The target is a bacterial glutaredoxin.

Target sequence: MTVKVYSTPTCPWCDRVKKYLGELGVEFEEVDVSADRAAAMEMVRKTHQMGVPVVEIGDRFIVGYNPEAIEEALRAESLL

Starting antibody Fv, with each chain numbered sequentially: VH: EVQLVQSGAEVKKPGASVKVSCKASGYTFTNYGMHWVRQAPGQGLEWIGGIILLLDEPIYRRKFQGRVTMTADTSTSTVYMELSSLRSEDTAVYYCARNYGGSLSYWGQGTLVTVSS VL: DVQVTQSPSSLSASVGDRVTITCRSSQSINDSDDEIRISWYLHKPGKAPQLLIYEISKRASGVPDRFSGSGSGTDFTLTISSLQPEDFATYYCMQAYNFLYTFGQGTKVEIK

Computed backbone of the complex, before any changes:
């Protein structure tokens, strides 16, 4: 069970998401969707979001910078 | 500020093609998808297709497959929609719209395409 | 393809009325574990559509709180609690499902 952040190198909102998770003390894996087409297509299939950031926590996918939804998902997974 | 600015109105004859542009500004262009939606006179909104700019991957509604091509030029932050073999029922206002999850949050001003003999 | 049906096709109402518009998805039996994503749009002649509600019930930025969305399964509702003069327009729901986007046919809200 991991936290994944779908991102690209040129994504300010992805940086903000990663900073926010770091402030919460939550470890996460980065997925660079510009370098991994299969991961990008799976992200779009699951979320209908054709871009980044997207945060995967357990079975949940949170579109964009959404601290409330991220914290809710983290608590559901006992990571916060 | 996010802005989507479309090319101007077009008048075309049946059988011709039209290419509509949508120039984006105010955000990182390739980190979002772009969709095209049209409205014919007296009709509702109709989704035509979209492009996953991250992958340069278009997805078209089946009705338009074979007649529509969506492309992008990342150096100018511009998306294009070309519709070929035009018919009178293709007369419509064409909109570009930027995706946000399962919704379309920012819209261009619209481009009237008129197909008449 | 998924079909999305709105009702009513049109309605007449007065300023101050409560207006309810429904949207029904023809969702196939669960070939996918994706949630249905529904959004609502306001459209006036000569203007671009405007996002009102996304993810079933979330108001877009700047949208007055008289607009609310609800629903689950295949049935979804937009409610305008007290209709204002600027609310006379055509309203559309849209479903995002399996890489595809489908608008309902629209509901025209007219002044009585």

Every structure and binding change described here is a computational prediction, not a laboratory observation.

How does heavy-chain L55I rate as a substitution? Beneficial, the prediction says, so it enters the working design. In CDR-H2, leucine and isoleucine both rest against the target's Arg37, Ala40 and Met41, but neighboring heavy-chain Leu54 now also reaches target Gly51. Moving the side chain's branch closer to the backbone may settle the loop while preserving its hydrophobic contacts.

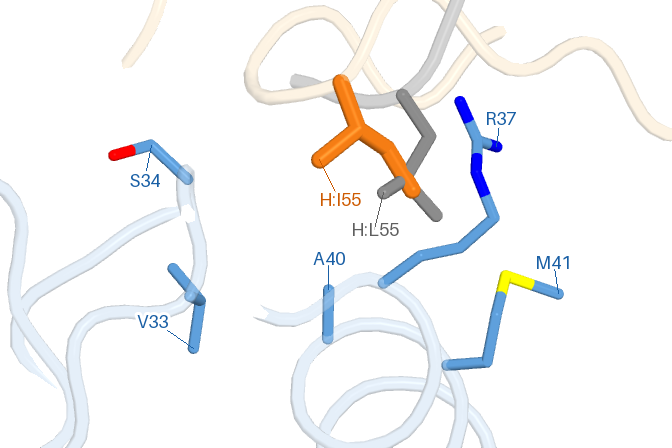
Heavy-chain L55I, with the old side chain in gray, the new one in orange and target residues, including Arg37, Ala40 and Met41, in blue. In every panel, a dashed line is a polar contact in that particular model; the text goes by what most predictions agree on, which may be fewer bonds.

What do light-chain I29P and N98D together do to affinity? They are predicted to raise it, and both carry forward. Position 29 in CDR-L1 has no lasting target contact before or after, and position 98 in CDR-L3 only grazes target His48 either way. Elsewhere, hydrogen bonds register from light-chain Asp34 to that histidine and from heavy-chain Asn31 to the target's Thr10 backbone, the latter also seen in the starting design. Proline might stiffen its loop, and aspartate might suit the nearby target Arg45, but neither can be credited alone.

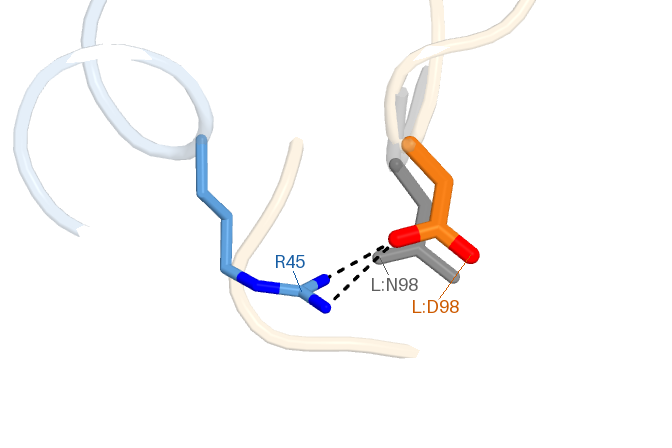
Light-chain N98D beside target Arg45.

Heavy-chain I55D: keep or toss? Toss; predicted binding is far worse. Isoleucine lies against target Arg37, Ala40 and Met41, whereas the aspartate variant cannot be placed reliably. An acid near arginine sounds attractive, but this spot probably needs a nonpolar side chain to cover the alanine, the methionine and the arginine's carbon stalk.

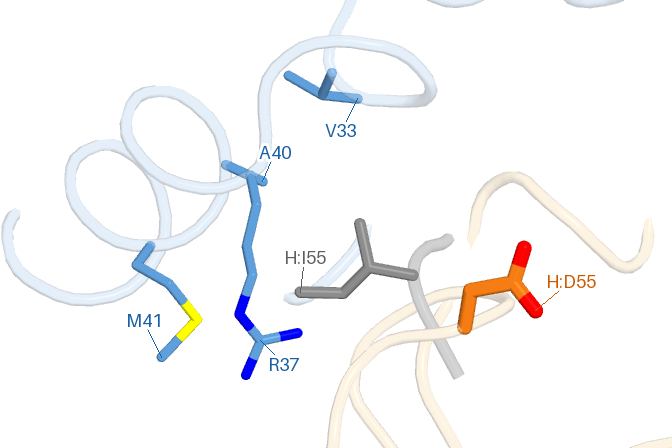
Heavy-chain I55D with target Val33, Arg37, Ala40 and Met41.

How should we rate heavy-chain E57T? Most likely neutral, going by the model, so the working design keeps glutamate. This CDR-H2 residue trades a salt bridge with target Arg37 for a hydrogen bond to the same residue. A neutral polar partner apparently serves about as well as a charged one.

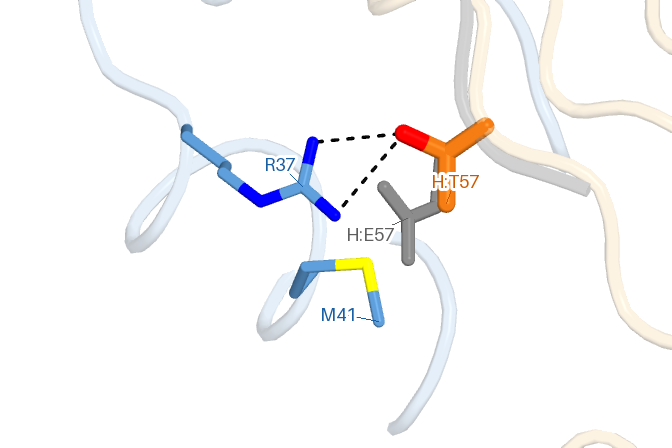
Heavy-chain E57T near target Arg37 and Met41.

What does light-chain D34N do to affinity? It leaves predicted affinity about the same and is not adopted. The CDR-L1 aspartate sits against target His48 and hydrogen-bonds to it, while asparagine merely brushes target Arg45. Meanwhile, light-chain Asp31 and Asp33 gain salt bridges to target Arg45 and Lys46, respectively, which may offset the loss.

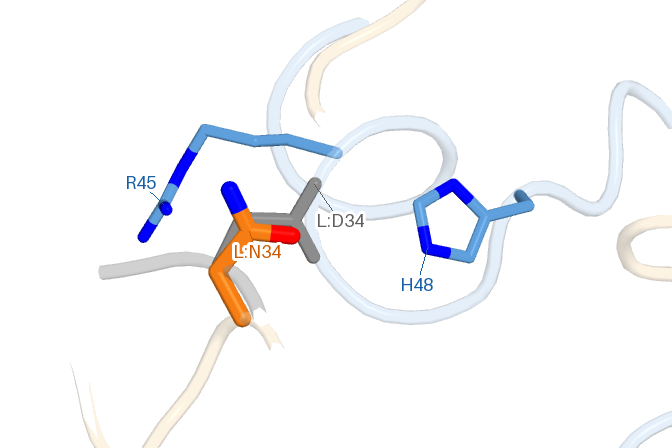
Light-chain D34N with target Arg45 and His48.

Is heavy-chain G33H one to keep or toss? Toss, because computed binding falls sharply. The CDR-H1 glycine makes only glancing contact with target Met50, and the histidine variant yields no trustworthy structure. A plausible reading is that the loop runs too close to the target to fit a ring here.

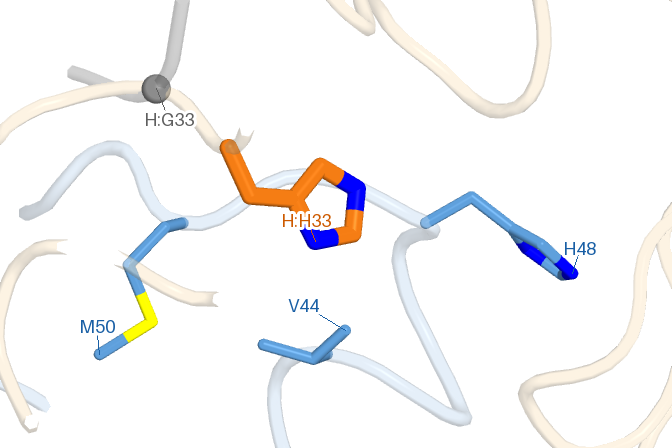
Heavy-chain G33H with target Val44, His48 and Met50.

What is the verdict on heavy-chain L54I? Beneficial, by prediction, and it joins the working design. Leucine at this CDR-H2 position touches target Val33 and Gly51. Isoleucine keeps those and adds Thr8, Ser34 and Val52. Since the side chains are equal in size and similarly greasy, shape is the likely explanation.

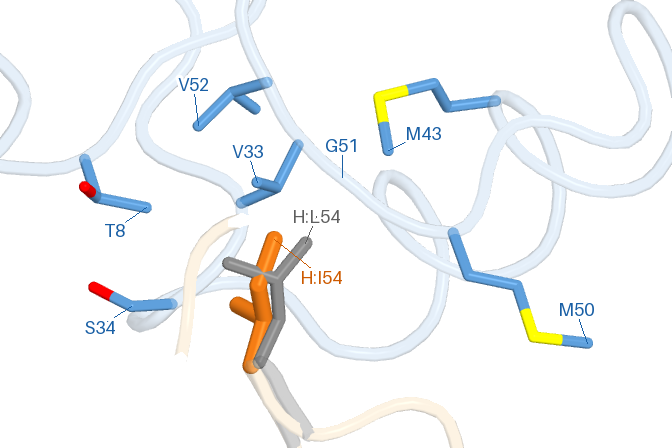
Heavy-chain L54I among target residues including Thr8, Val33, Ser34, Gly51 and Val52.

What happens to affinity with heavy-chain I51M plus I54R? It drops steeply in the model, and the pair is discarded. Beforehand, Ile51 in CDR-H2 only skims target Met50, while Ile54 fills the patch around target Val33 and Val52. Afterward, no dependable binding arrangement emerges. A long, charged arginine in that snug patch is a natural suspect, though this trial cannot separate the substitutions.

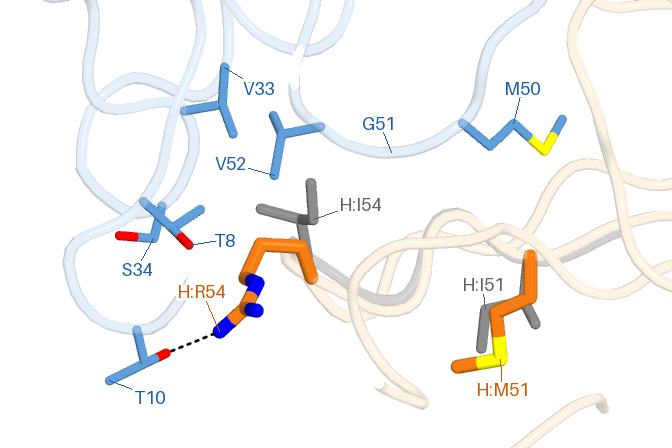
Heavy-chain I51M and I54R with target residues including Val33, Met50 and Val52.

Heavy-chain N99F with light-chain E35S: keep or toss? Toss; binding is expected to worsen. Asn99 in CDR-H3 hydrogen-bonds to the backbone of target His48 and Met50, whereas phenylalanine can only lean on those residues. In CDR-L1, Glu35 hardly meets target His48, while serine bonds to it through its own backbone and touches target Lys46.

Other contacts shift too: heavy-chain His35 loses target Met50, and heavy-chain Asn31 rearranges around target Val52. Losing the asparagine's bonds may outweigh the gains, but neither substitution is tested alone.

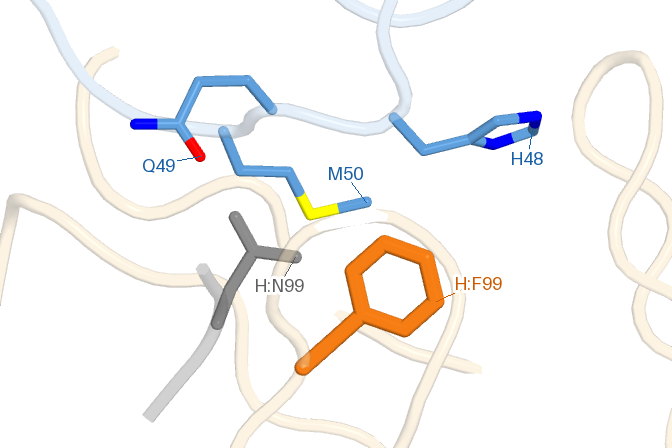
Heavy-chain N99F beside target His48, Gln49 and Met50.

How does light-chain N30D rate? Neutral, as far as the prediction can tell, so asparagine stays. Neither residue at this CDR-L1 position holds a consistent contact with the target, which probably leaves the added charge little to act on.

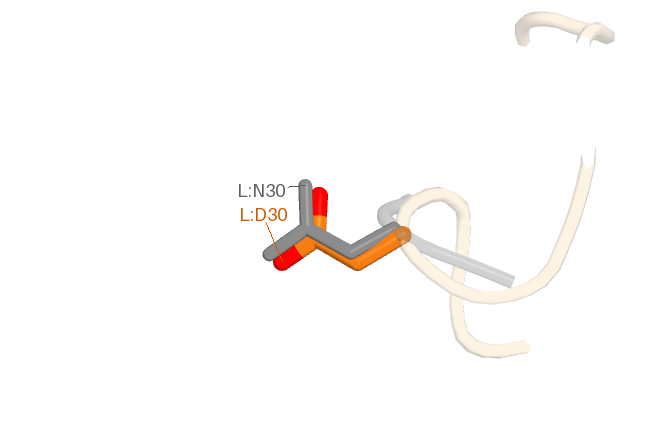
Light-chain N30D, with no target residue close enough to draw.

What does light-chain A96N do to affinity for the target? It reduces modelled affinity, so alanine remains. Both residues sit against target His48 from CDR-L3. With asparagine, heavy-chain Gly102 gains a backbone bond to that histidine, and heavy-chain Ile52 picks up target Met41. However, hydrogen bonds disappear between light-chain Arg37 and target Lys46, and between heavy-chain Ile55 and target Arg37. The larger side chain may be nudging the interface out of position.

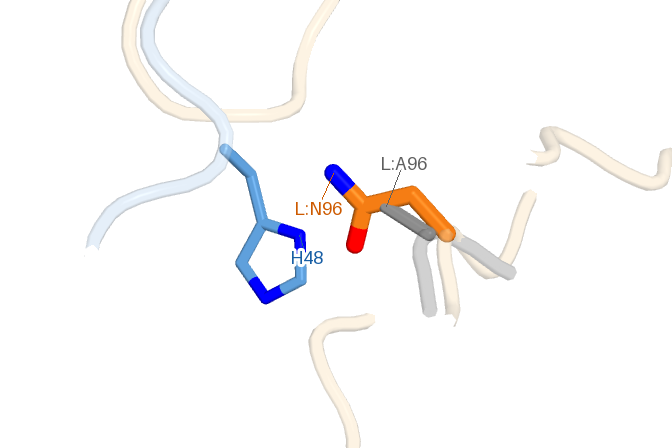
Light-chain A96N next to target His48.

Keep or toss heavy-chain I54N? Toss; the predicted loss of binding is large. Isoleucine spans target Thr8, Val33, Ser34, Gly51 and Val52, but asparagine retains only Thr8. Next door, heavy-chain Ile55 also lets go of target Arg37. Asparagine is not much smaller, so its polarity and shape are likely the problem.

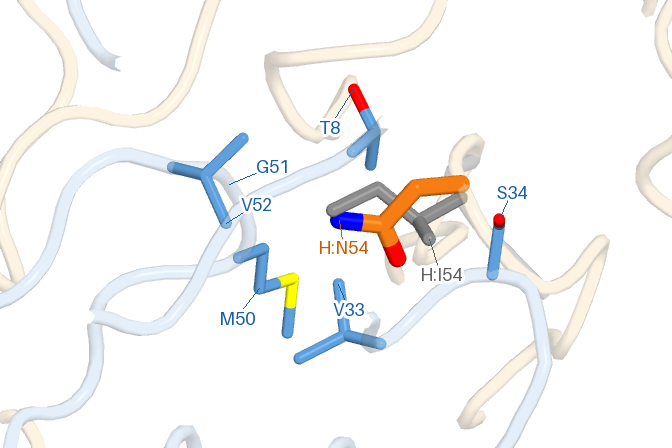
Heavy-chain I54N with target residues including Thr8, Val33, Ser34 and Val52.

How do light-chain R37M and A96Q rate as a pair? Harmful, according to the computation, and neither is kept. In CDR-L1, methionine still touches target His48 but lacks arginine's hydrogen bond to the target's Lys46 backbone. Glutamine keeps alanine's contact with His48 and adds a hydrogen bond, yet light-chain Tyr101 loses its bond to that histidine's backbone, and heavy-chain contacts with target Val44 and Arg37 thin out. Crowding at position 96 would agree with A96N, although losing the arginine could matter as much.

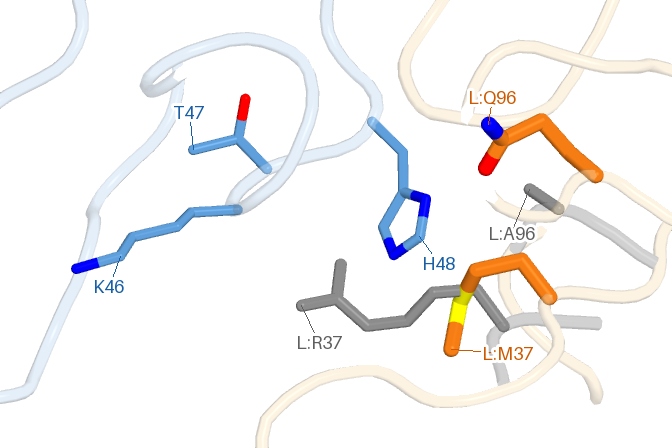
Light-chain R37M and A96Q with target Lys46, Thr47 and His48.

Where do heavy-chain I55Y and G102N take affinity? Down, in the prediction, so the working design stands. Tyrosine reaches target Ser34 and bonds to the Val33 backbone, keeping some contact with Arg37 but giving up Ala40 and Met41. In CDR-H3, Gly102 lightly touches target Thr47 and His48, while asparagine contacts Met41 and bonds to its backbone. Heavy-chain Asn31 and Ile54 lose their holds on target Val52 and Gly51, respectively. The combined bulk seems to displace useful contacts.

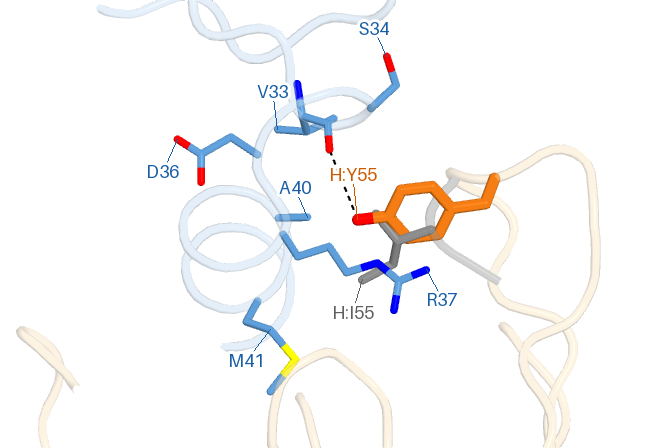
Heavy-chain I55Y with target residues including Val33, Ser34, Arg37 and Met41.

Heavy-chain G101A: keep or toss, binding-wise? Keep; predicted binding improves. This CDR-H3 residue preserves its backbone hydrogen bond to target Gln49, and its new methyl group meets target Val63. Heavy-chain Gly102 gains a backbone bond to target His48, although light-chain Tyr101 loses its bond there and heavy-chain Ile55 loses its bond to target Arg37. The methyl plausibly fills a small gap and steadies the loop.

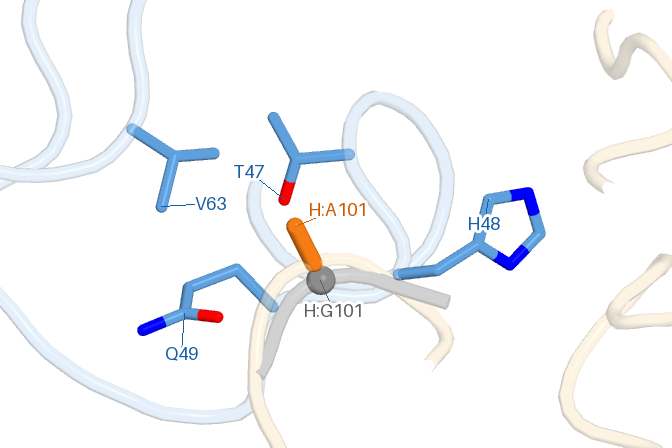
Heavy-chain G101A with target Thr47, His48, Gln49 and Val63.

The best design of the series combines heavy-chain L54I, L55I and G101A with light-chain I29P and N98D. It is predicted to bind far better than the start, and its interface is modelled with confidence.

Final sequence: VH: EVQLVQSGAEVKKPGASVKVSCKASGYTFTNYGMHWVRQAPGQGLEWIGGIILIIDEPIYRRKFQGRVTMTADTSTSTVYMELSSLRSEDTAVYYCARNYAGSLSYWGQGTLVTVSS VL: DVQVTQSPSSLSASVGDRVTITCRSSQSPNDSDDEIRISWYLHKPGKAPQLLIYEISKRASGVPDRFSGSGSGTDFTLTISSLQPEDFATYYCMQAYDFLYTFGQGTKVEIK

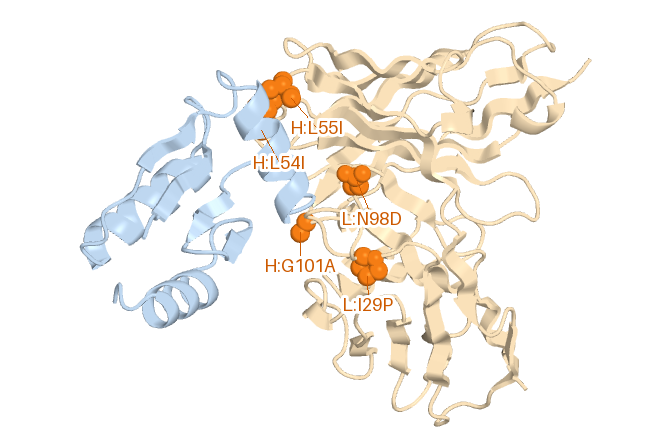
The whole final complex, with the target in pale blue, the binder in pale orange and side chains that differ from the start as orange spheres.

So what does this glutaredoxin want from a binder? The predictions favor compact hydrophobic side chains in CDR-H2. Isoleucine does best among the residues tried at heavy-chain 54, facing target Val33 and Val52, and at 55, facing target Arg37, Ala40 and Met41. In the final model, heavy-chain His35 and Ile52 and light-chain Tyr101 surround target Met50, while light-chain Phe99 covers target Met41 and Val44. Heavy-chain Tyr100 and Ala101 meet target Val63, with alanine favored over glycine.

The favored polar contacts often involve the target's backbone: heavy-chain Asn31 bonds to it at Thr10 and Val52, heavy-chain Asn99 at His48 and Met50, and light-chain Arg37 at Lys46. Heavy-chain Glu57 and light-chain Asp98 end up in salt bridges with target Arg37 and Arg45, respectively, though charge appears optional at heavy-chain 57 and at light-chain 30 and 34.

The predictions argue against polar replacements at heavy-chain 54 and 55, and against extra bulk at heavy-chain Gly33 and light-chain Ala96. With less certainty, because those substitutions come in pairs, they also discourage aromatic rings at heavy-chain 55 and 99 and the removal of light-chain Arg37.